Mutating a minibinder against a YHS domain protein

The target was a YHS domain protein from Pseudomonadota, or possibly one domain of it.

Target sequence: MKRMNWWRAAVLVAGLAWSLGAMADGRIFTREGLAIGGTDPVAYFTEGRPVEGSPDYQLEWGDATWQFASAEHRDRFAADPEAYAPQYGGWCAWAAARGEAASTVPEAWKIVDDKLYLNYSRFIQWRWERDIPGFIEAADAHWPDIFEK

Starting binder sequence: DEMTAAEFREQHRLAREKAEEVSRGNPEARRLHFRLLDRIARALDNGEDPADVMESLHWAMIKAEAARR

Folding the sequences together gives this model.
């Protein structure tokens, strides 16, 4: 999709019930015990898109369960987890720049200098992309102390 | 391509209908959805930048999420 009208995205999201149960419970963002909601972090690098992982290909890392689309992706991650794990534990890069831990969605992603960044929504991704170096610098200054605030 | 005023008003109307539908039986969620939609509509009526309004709402939701820790 080359371009989403941000108003259409805003009004559709407003119709969703926001979960009050997403909590920052550790350095890795999890949803229902799965790191980044079970999305394959390696696929972002190999396929350039979010790909849902499978319970058939799992790995425990960073006190979280990671899922992958294939054994090959799991094995790549196992050999070098920090090459593929998203920055800031998979928490929102935009929010991290402001000193907060916020959930992310698989579709709000970008690889910058071989590092994976995730964001809260496609709208927040769009705002983050307006000043990527500034947001990264600020988030790096807060990470990992976000959880100690 | 920015949304025209007419397109925005139509999308806002559709979002209110959807919010009523998905929040049926959950009055707190319904009130929250309507407050957010009304805030957006007022911001546009007052000439505020819609992107800044959306950012402010997202930040508020993020802080509410964090406060539950």
């Amino acid at each position: 999709m080359k371009r989403m009208n941000w108003w259409r995205a805003a009004v559709l999201v407003a119709g969703l019930a926001w979960s009050l149960g997403a909590m920052a419970d550790g350095r890795i963002f999890t949803r229902e015990g799965l790191a980044i909601g079970g999305t394959d972090p390696v696929a972002y690098f190999t396929e350039g898109r979010p790909v849902e992982g499978s319970p058939d290909y799992q790995l425990e890392w960073g006190d979280a369960t990671w899922q992958f689309a294939s054994a090959e992706h799991r094995d790549r991650f196992a050999a070098d987890p920090e090459a593929y794990a998203p920055q800031y534990g998979g928490w929102c890069a935009w929010a991290a720049a402001r000193g907060e831990a916020a959930s992310t969605v698989p579709e709000a992603w970008k690889i910058v200098d071989d590092k994976l960044y995730l964001n809260y929504s496609r709208f927040i991704q769009w705002r983050w992309e307006r000043d990527i170096p500034g947001f990264i610098e600020a988030a790096d200054a807060h990470w990992p102390d976000i959880f100690e605030k | 391509d920015e949304m025209t005023a007419a397109e925005f008003r139509e999308q806002h109307r559709l979002a209110r209908e959807k919010a009523e539908e998905v929040s049926r039986g959950n009055p707190e969620a319904r009130r929250l959805h309507f407050r957010l939609l009304d805030r957006i509509a007022r911001a546009l009526d007052n000439g505020e930048d819609p992107a800044d309004v959306m950012e402010s709402l997202h930040w508020a939701m993020i802080k509410a999420e964090a406060a539950r820790r």

All structures and outcomes below were computed with a structural model, so they are plausible predictions that no measurement has confirmed.

The first variant carried E2D and came out level in the prediction with the starting design, which remained the reference, meaning the best design so far. In the binder's N-terminal loop, Glu2 had only grazed the target's Arg3 and Asn5. The shorter aspartate kept the negative charge and the faint contact with Arg3. The pose shifted, and the binder's Met3 and Glu65 left the target's Asn5 and Ala22, respectively, at no apparent cost.

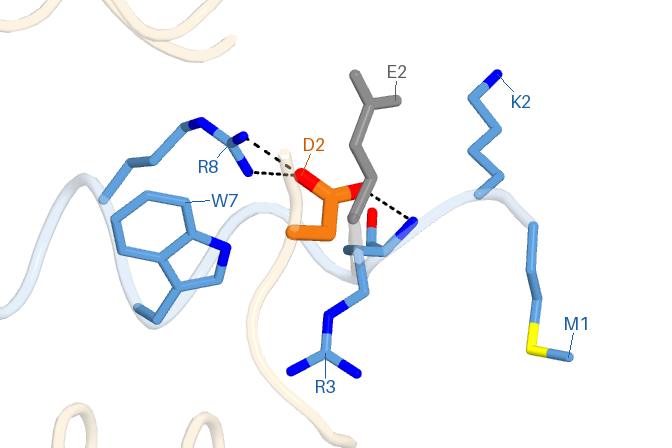
E2D is shown with the old side chain in gray, the new one in orange, and target residues, including Arg3, Trp7 and Arg8, in blue. In every panel, a dashed line is a polar contact in that particular model; only those that persist from model to model count as bonds in the text.

The next variant combined Q11M with E65L and came out behind in the prediction. The binder's Gln11, in helix 1, had lightly touched the target's Arg8 and Val11, while its Glu65, in helix 3, had rested against the target's Ala22 and hydrogen-bonded to the backbone and side chain of Ser103. The variant could not be placed reliably on the target. A leucine side chain cannot form those hydrogen bonds, which may explain the loss, but the two mutations were not tested separately.

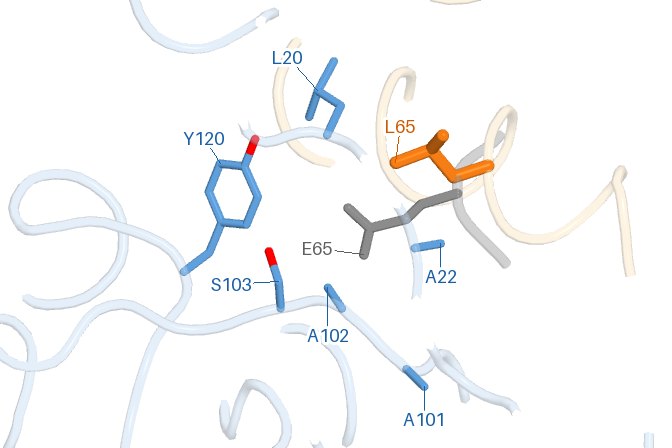
E65L is shown with target residues including Ala22, Ser103 and Tyr120.

Pairing L44I with E55F gave a variant that was inferior by the score. In the reference, Leu44 of helix 2 lay against the target's Trp7. Glu55 of helix 3 touched the target's Trp94 and Phe123 and formed salt bridges with its Arg98 and Arg127. No dependable pose emerged for the variant. Removing an acid from between arginines was a plausible cause, although the differently branched side chain at position 44 may have contributed.

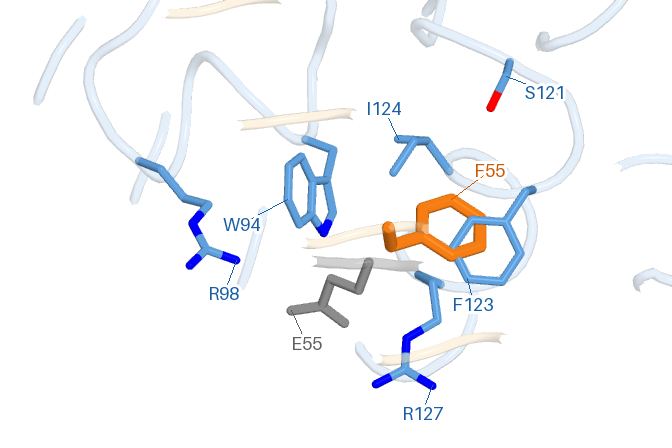
E55F is laid onto the earlier design's pose, among target residues including Trp94, Arg98, Phe123 and Arg127.

Q11I, tried alone, roughly tied with the reference. The binder's glutamine had made glancing contact with the target's Arg8 and Val11, whereas isoleucine settled against the target's Ala9. This small hydrophobic contact brought no clear benefit, and the starting design stayed in place.

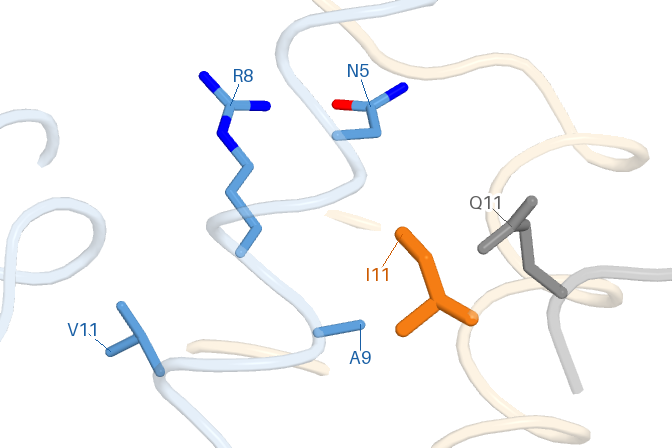
Q11I appears with the target's Asn5, Arg8, Ala9 and Val11.

K18R and S56R were introduced together, and the variant came out ahead in the prediction. In helix 1, the binder's Lys18 had only brushed the target's Gly15. With the pose shifted, Arg18 lay against the target's Tyr120 and Ser121 and hydrogen-bonded to the Tyr120 backbone, though it also approached the like charge of the target's Arg31. In helix 3, Ser56 had lacked a lasting contact, and Arg56 just reached the target's Trp6.

Elsewhere, the binder's Met3 and Gln11 gained contact with the target's Trp126, and Gln11 also met its Phe123. The binder's Met3, Glu55 and Glu65 lost their respective contacts with the target's Asn5, Phe123 and Ala22. Bringing helix 1 onto an aromatic surface may have produced the gain, but neither mutation could be credited alone. Both were carried forward in the new reference.

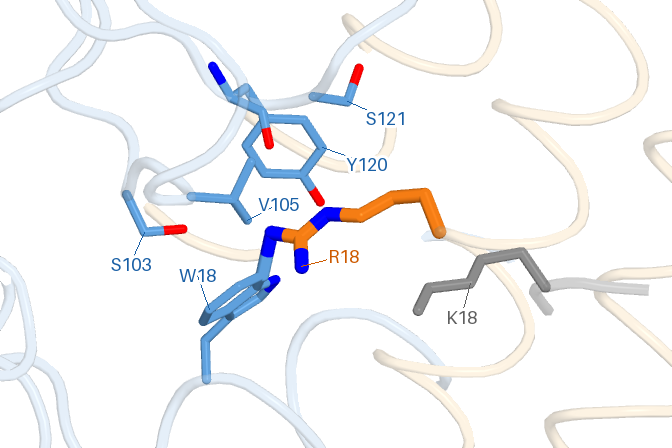
K18R is shown with the old binder laid onto the new pose, near target residues including Val105, Tyr120 and Ser121.

V53S followed and was far superior by the score. Neither valine nor serine at this helix 3 position made steady contact with the target, so direct contacts did not explain the result. The pose moved again. The binder's Asp1 gained a backbone hydrogen bond to the target's Trp126, and the binder's Met3 and Phe8 closed onto the target's Phe123. The binder's Gln11 left Trp126, its Leu14 left the target's Arg122, and its Arg13 was no longer near that arginine's like charge. The smaller, polar side chain may have acted indirectly, allowing a pose with better aromatic packing and less repulsion. This variant became the reference.

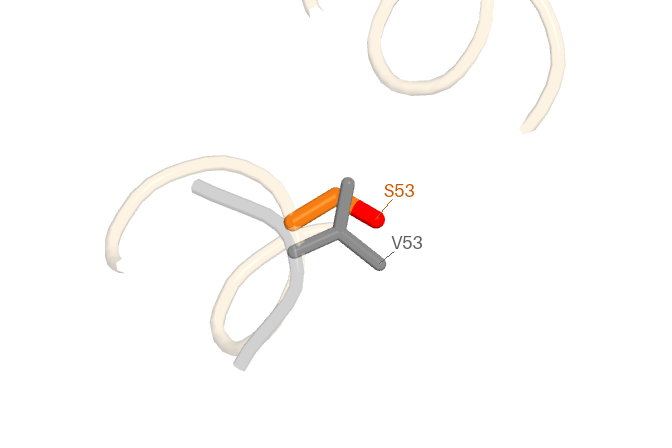
V53S is shown with no target residue close enough to be drawn.

With F8Y, the prediction was essentially unchanged, and the mutation was not kept. Phe8, in the binder's helix 1, had contacted the target's Phe123 and Trp126. Tyrosine, which adds a hydroxyl to the ring, retained only Phe123, and the binder's Ala51 also lost touch with Trp126. Some of the packing around that tryptophan therefore seemed dispensable.

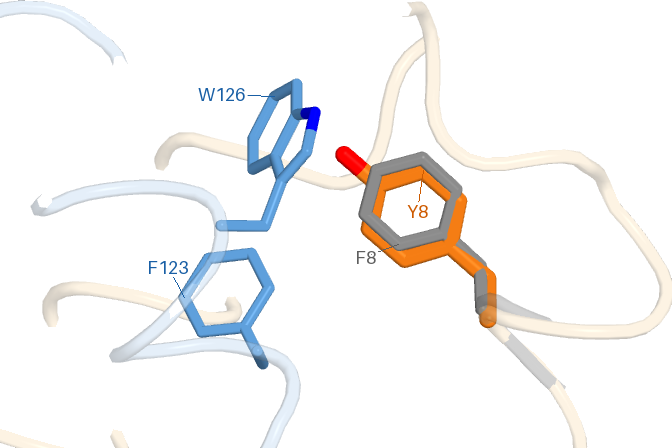
F8Y appears beside the target's Phe123 and Trp126.

The D52E variant scored on a par with the reference and did not replace it. Asp52, in the binder's helix 3, had formed a salt bridge with the target's Arg127, whereas the longer glutamate made only marginal contact there. That bridge appeared to matter little, perhaps because the binder's Glu55 also paired with Arg127.

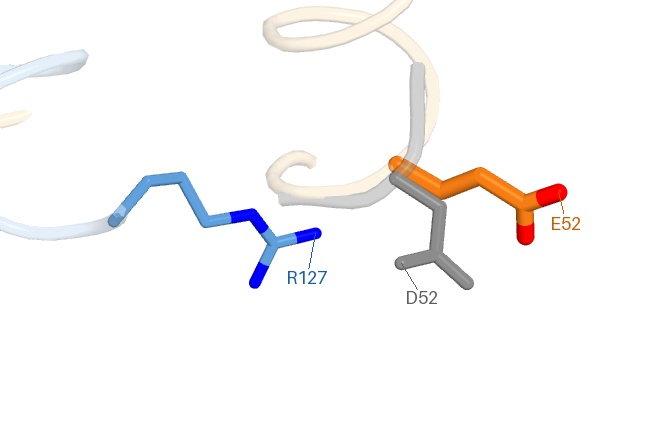
D52E is shown next to the target's Arg127.

A51I came out neither ahead nor behind, so alanine stayed. Both side chains at this helix 3 position leaned on the target's Trp126. With isoleucine, however, the binder's Phe8 lost contact with Trp126 and its Asp52 lost the salt bridge to the target's Arg127. Any benefit from the larger hydrophobic group may have been offset by those losses.

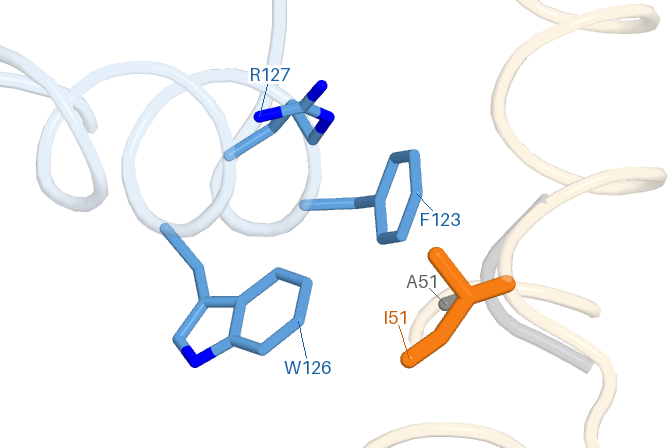
A51I is shown with the target's Phe123, Trp126 and Arg127.

A variant carrying W59T and E65R, both in helix 3, came out far behind in the prediction. The binder's Trp59 had spread its broad ring against the target's Trp94, Arg98 and Glu100, while the small threonine scarcely reached Trp94 and Arg98. The binder's Glu65 had hydrogen-bonded to the target's Ser103, but arginine, a donor in place of an acceptor, found no stable partner.

The binder's Ile62 also left the target's Ala95, and its Asp52 lost the bridge to the target's Arg127. A new hydrogen bond from the binder's Gln11 to the backbone of the target's Arg122 did not compensate, nor did the separation of the binder's Arg69 from the target's Arg27. Each mutation removed substantial interactions, so either or both could have caused the drop.

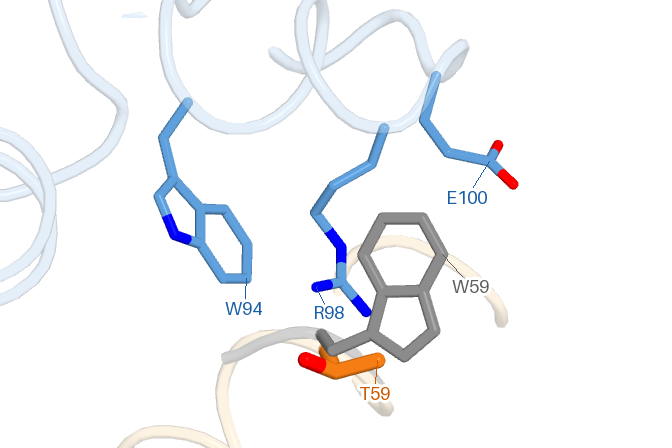
W59T appears with the target's Trp94, Arg98 and Glu100.

E2L together with F8L left the score about where it was, and neither was adopted. The binder's loop position 2 skimmed the target's Trp126 with either side chain. In helix 1, Leu8 held on to the target's Phe123 but not Trp126, and the binder's Glu55 slipped off Phe123. Taken with F8Y, this suggested that position 8 could cover Phe123 with either an aromatic or an aliphatic group.

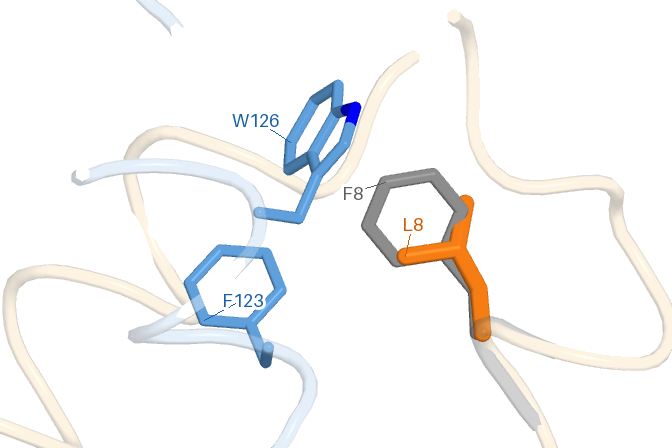
F8L is shown beside the target's Phe123 and Trp126.

The neighboring helix 3 mutations M54F and E55M made a variant that was far inferior by the score. The binder's Met54 had rested on the target's Phe123, and its Glu55 had touched the target's Trp94 and Phe123 while bridging to Arg98 and Arg127. The model could not settle on a trustworthy arrangement of the new complex. Methionine cannot make salt bridges, and a rigid phenylalanine might have crowded Phe123. Both variants that removed the charge at position 55 had now fallen behind, which pointed to a role for the acid, though each carried a second mutation.

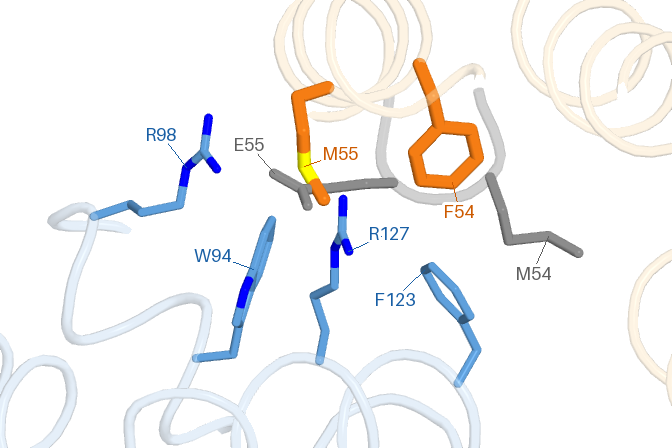
E55M and M54F are laid onto the earlier design's pose, with the target's Trp94, Arg98, Phe123 and Arg127.

E2A finished even with the reference and was set aside. Like glutamate, alanine in this binder loop made only slight contact with the target's Trp126. Position 2 had now tolerated aspartate, leucine and alanine, as might be expected at the fringe of an interface.

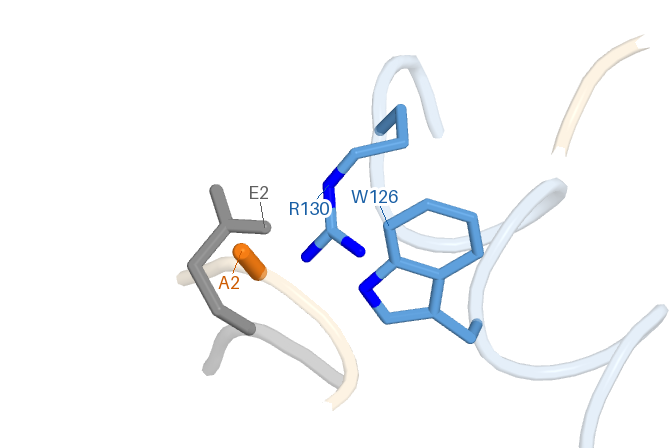
E2A appears near the target's Trp126 and Arg130.

Next came R18Q, which was comparable to the reference by the score and was not retained. In the reference pose, Arg18 of helix 1 lay against the target's Tyr120 and hydrogen-bonded to it, close to the target's positive Arg31. Neutral glutamine preserved the packing and the hydrogen bond without the like-charge pairing, and the binder's Asp1 gained a backbone hydrogen bond to the target's Arg130. A positive charge at position 18 thus seemed unnecessary.

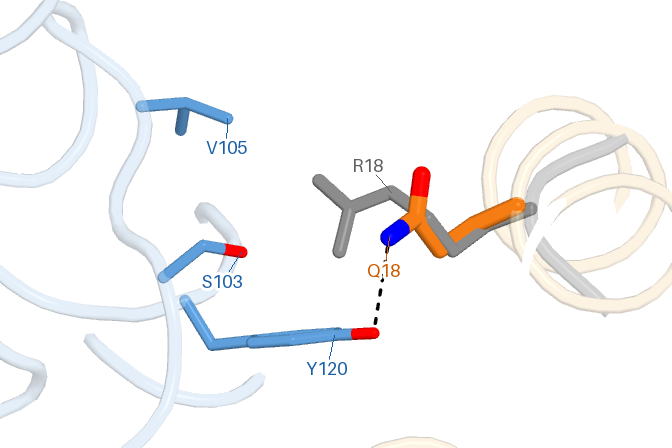
R18Q is shown with the target's Ser103, Val105 and Tyr120.

Combining M3Y with H58I put the design far behind in the prediction. In the binder's N-terminal loop, Tyr3 kept methionine's contacts with the target's Phe123 and Trp126, adding contact with Arg122 and a hydrogen bond to the Phe123 backbone. In helix 3, Ile58 still touched the target's Tyr120, Phe123 and Ile124, but lacked histidine's hydrogen bond to the target's Ser121.

The binder's Ala51 gained contact with Phe123, while its Phe8 left Trp126 and its Gln11 lost both contact with Arg122 and a hydrogen bond to the Phe123 backbone. Isoleucine may have left Ser121 without a polar partner in hydrophobic surroundings, or tyrosine may have displaced Gln11. This variant could not distinguish the two explanations.

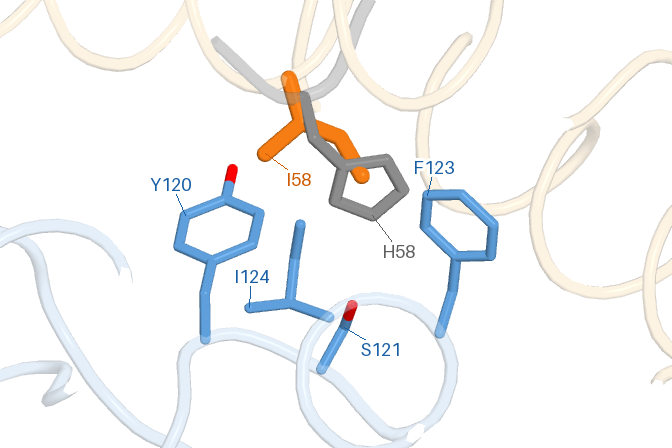
H58I is shown among the target's Tyr120, Ser121, Phe123 and Ile124.

R18I came out about level, leaving the reference unchanged. Isoleucine in helix 1 still lay against the target's Tyr120, giving up both the hydrogen bond and the like-charge pairing with the target's Arg31. The binder's Met61 lost contact with Tyr120, and its Arg69 drew away from the target's Arg27 and Ala101. Arginine, glutamine and isoleucine all covered Tyr120 and fared alike, suggesting that the hydrogen bond was optional.

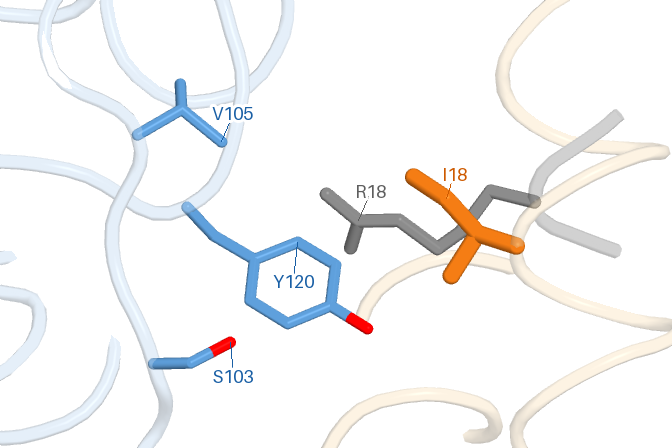
R18I appears with the target's Ser103, Val105 and Tyr120.

The best design overall carried K18R, V53S and S56R. It came out far ahead of the starting design in the prediction, and its interface was modelled with confidence.

Final binder sequence: DEMTAAEFREQHRLARERAEEVSRGNPEARRLHFRLLDRIARALDNGEDPADSMERLHWAMIKAEAARR

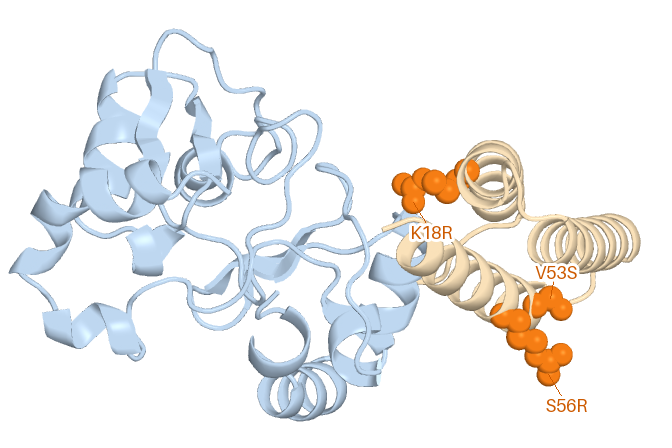
The whole final complex is shown with the target in pale blue, the binder in pale orange, and the side chains that differ from the start as orange spheres.

Taken together, the predictions favored a binder whose helix 3 covered the target's Trp94, Tyr120 and Phe123 while satisfying the polar groups around them. That meant an acid at position 55 for the target's Arg98 and Arg127, a histidine at 58 for Ser121, a large aromatic at 59 for Trp94, and a hydrogen-bond acceptor such as glutamate at 65 for Ser103. These preferences were inferred from paired mutations. The binder's Met54, Met61 and Ile62 supplied hydrophobic packing, although the latter two were never varied.

The predictions also favored a pose in which the binder's Met3, Phe8 and Gln11 gathered around the target's Phe123, with a polar or hydrophobic side chain at position 18 reaching the target's Tyr120. Serine in place of valine at 53 gave the only gain traceable to a single mutation, despite making no steady contact itself. Binder positions 2, 8, 51 and 52 tolerated the substitutions tried without benefit. The changes to avoid, by these predictions, were those that traded the polar side chains at 55, 58 or 65 for hydrophobic ones, reversed the charge at 65, or shrank the tryptophan at 59.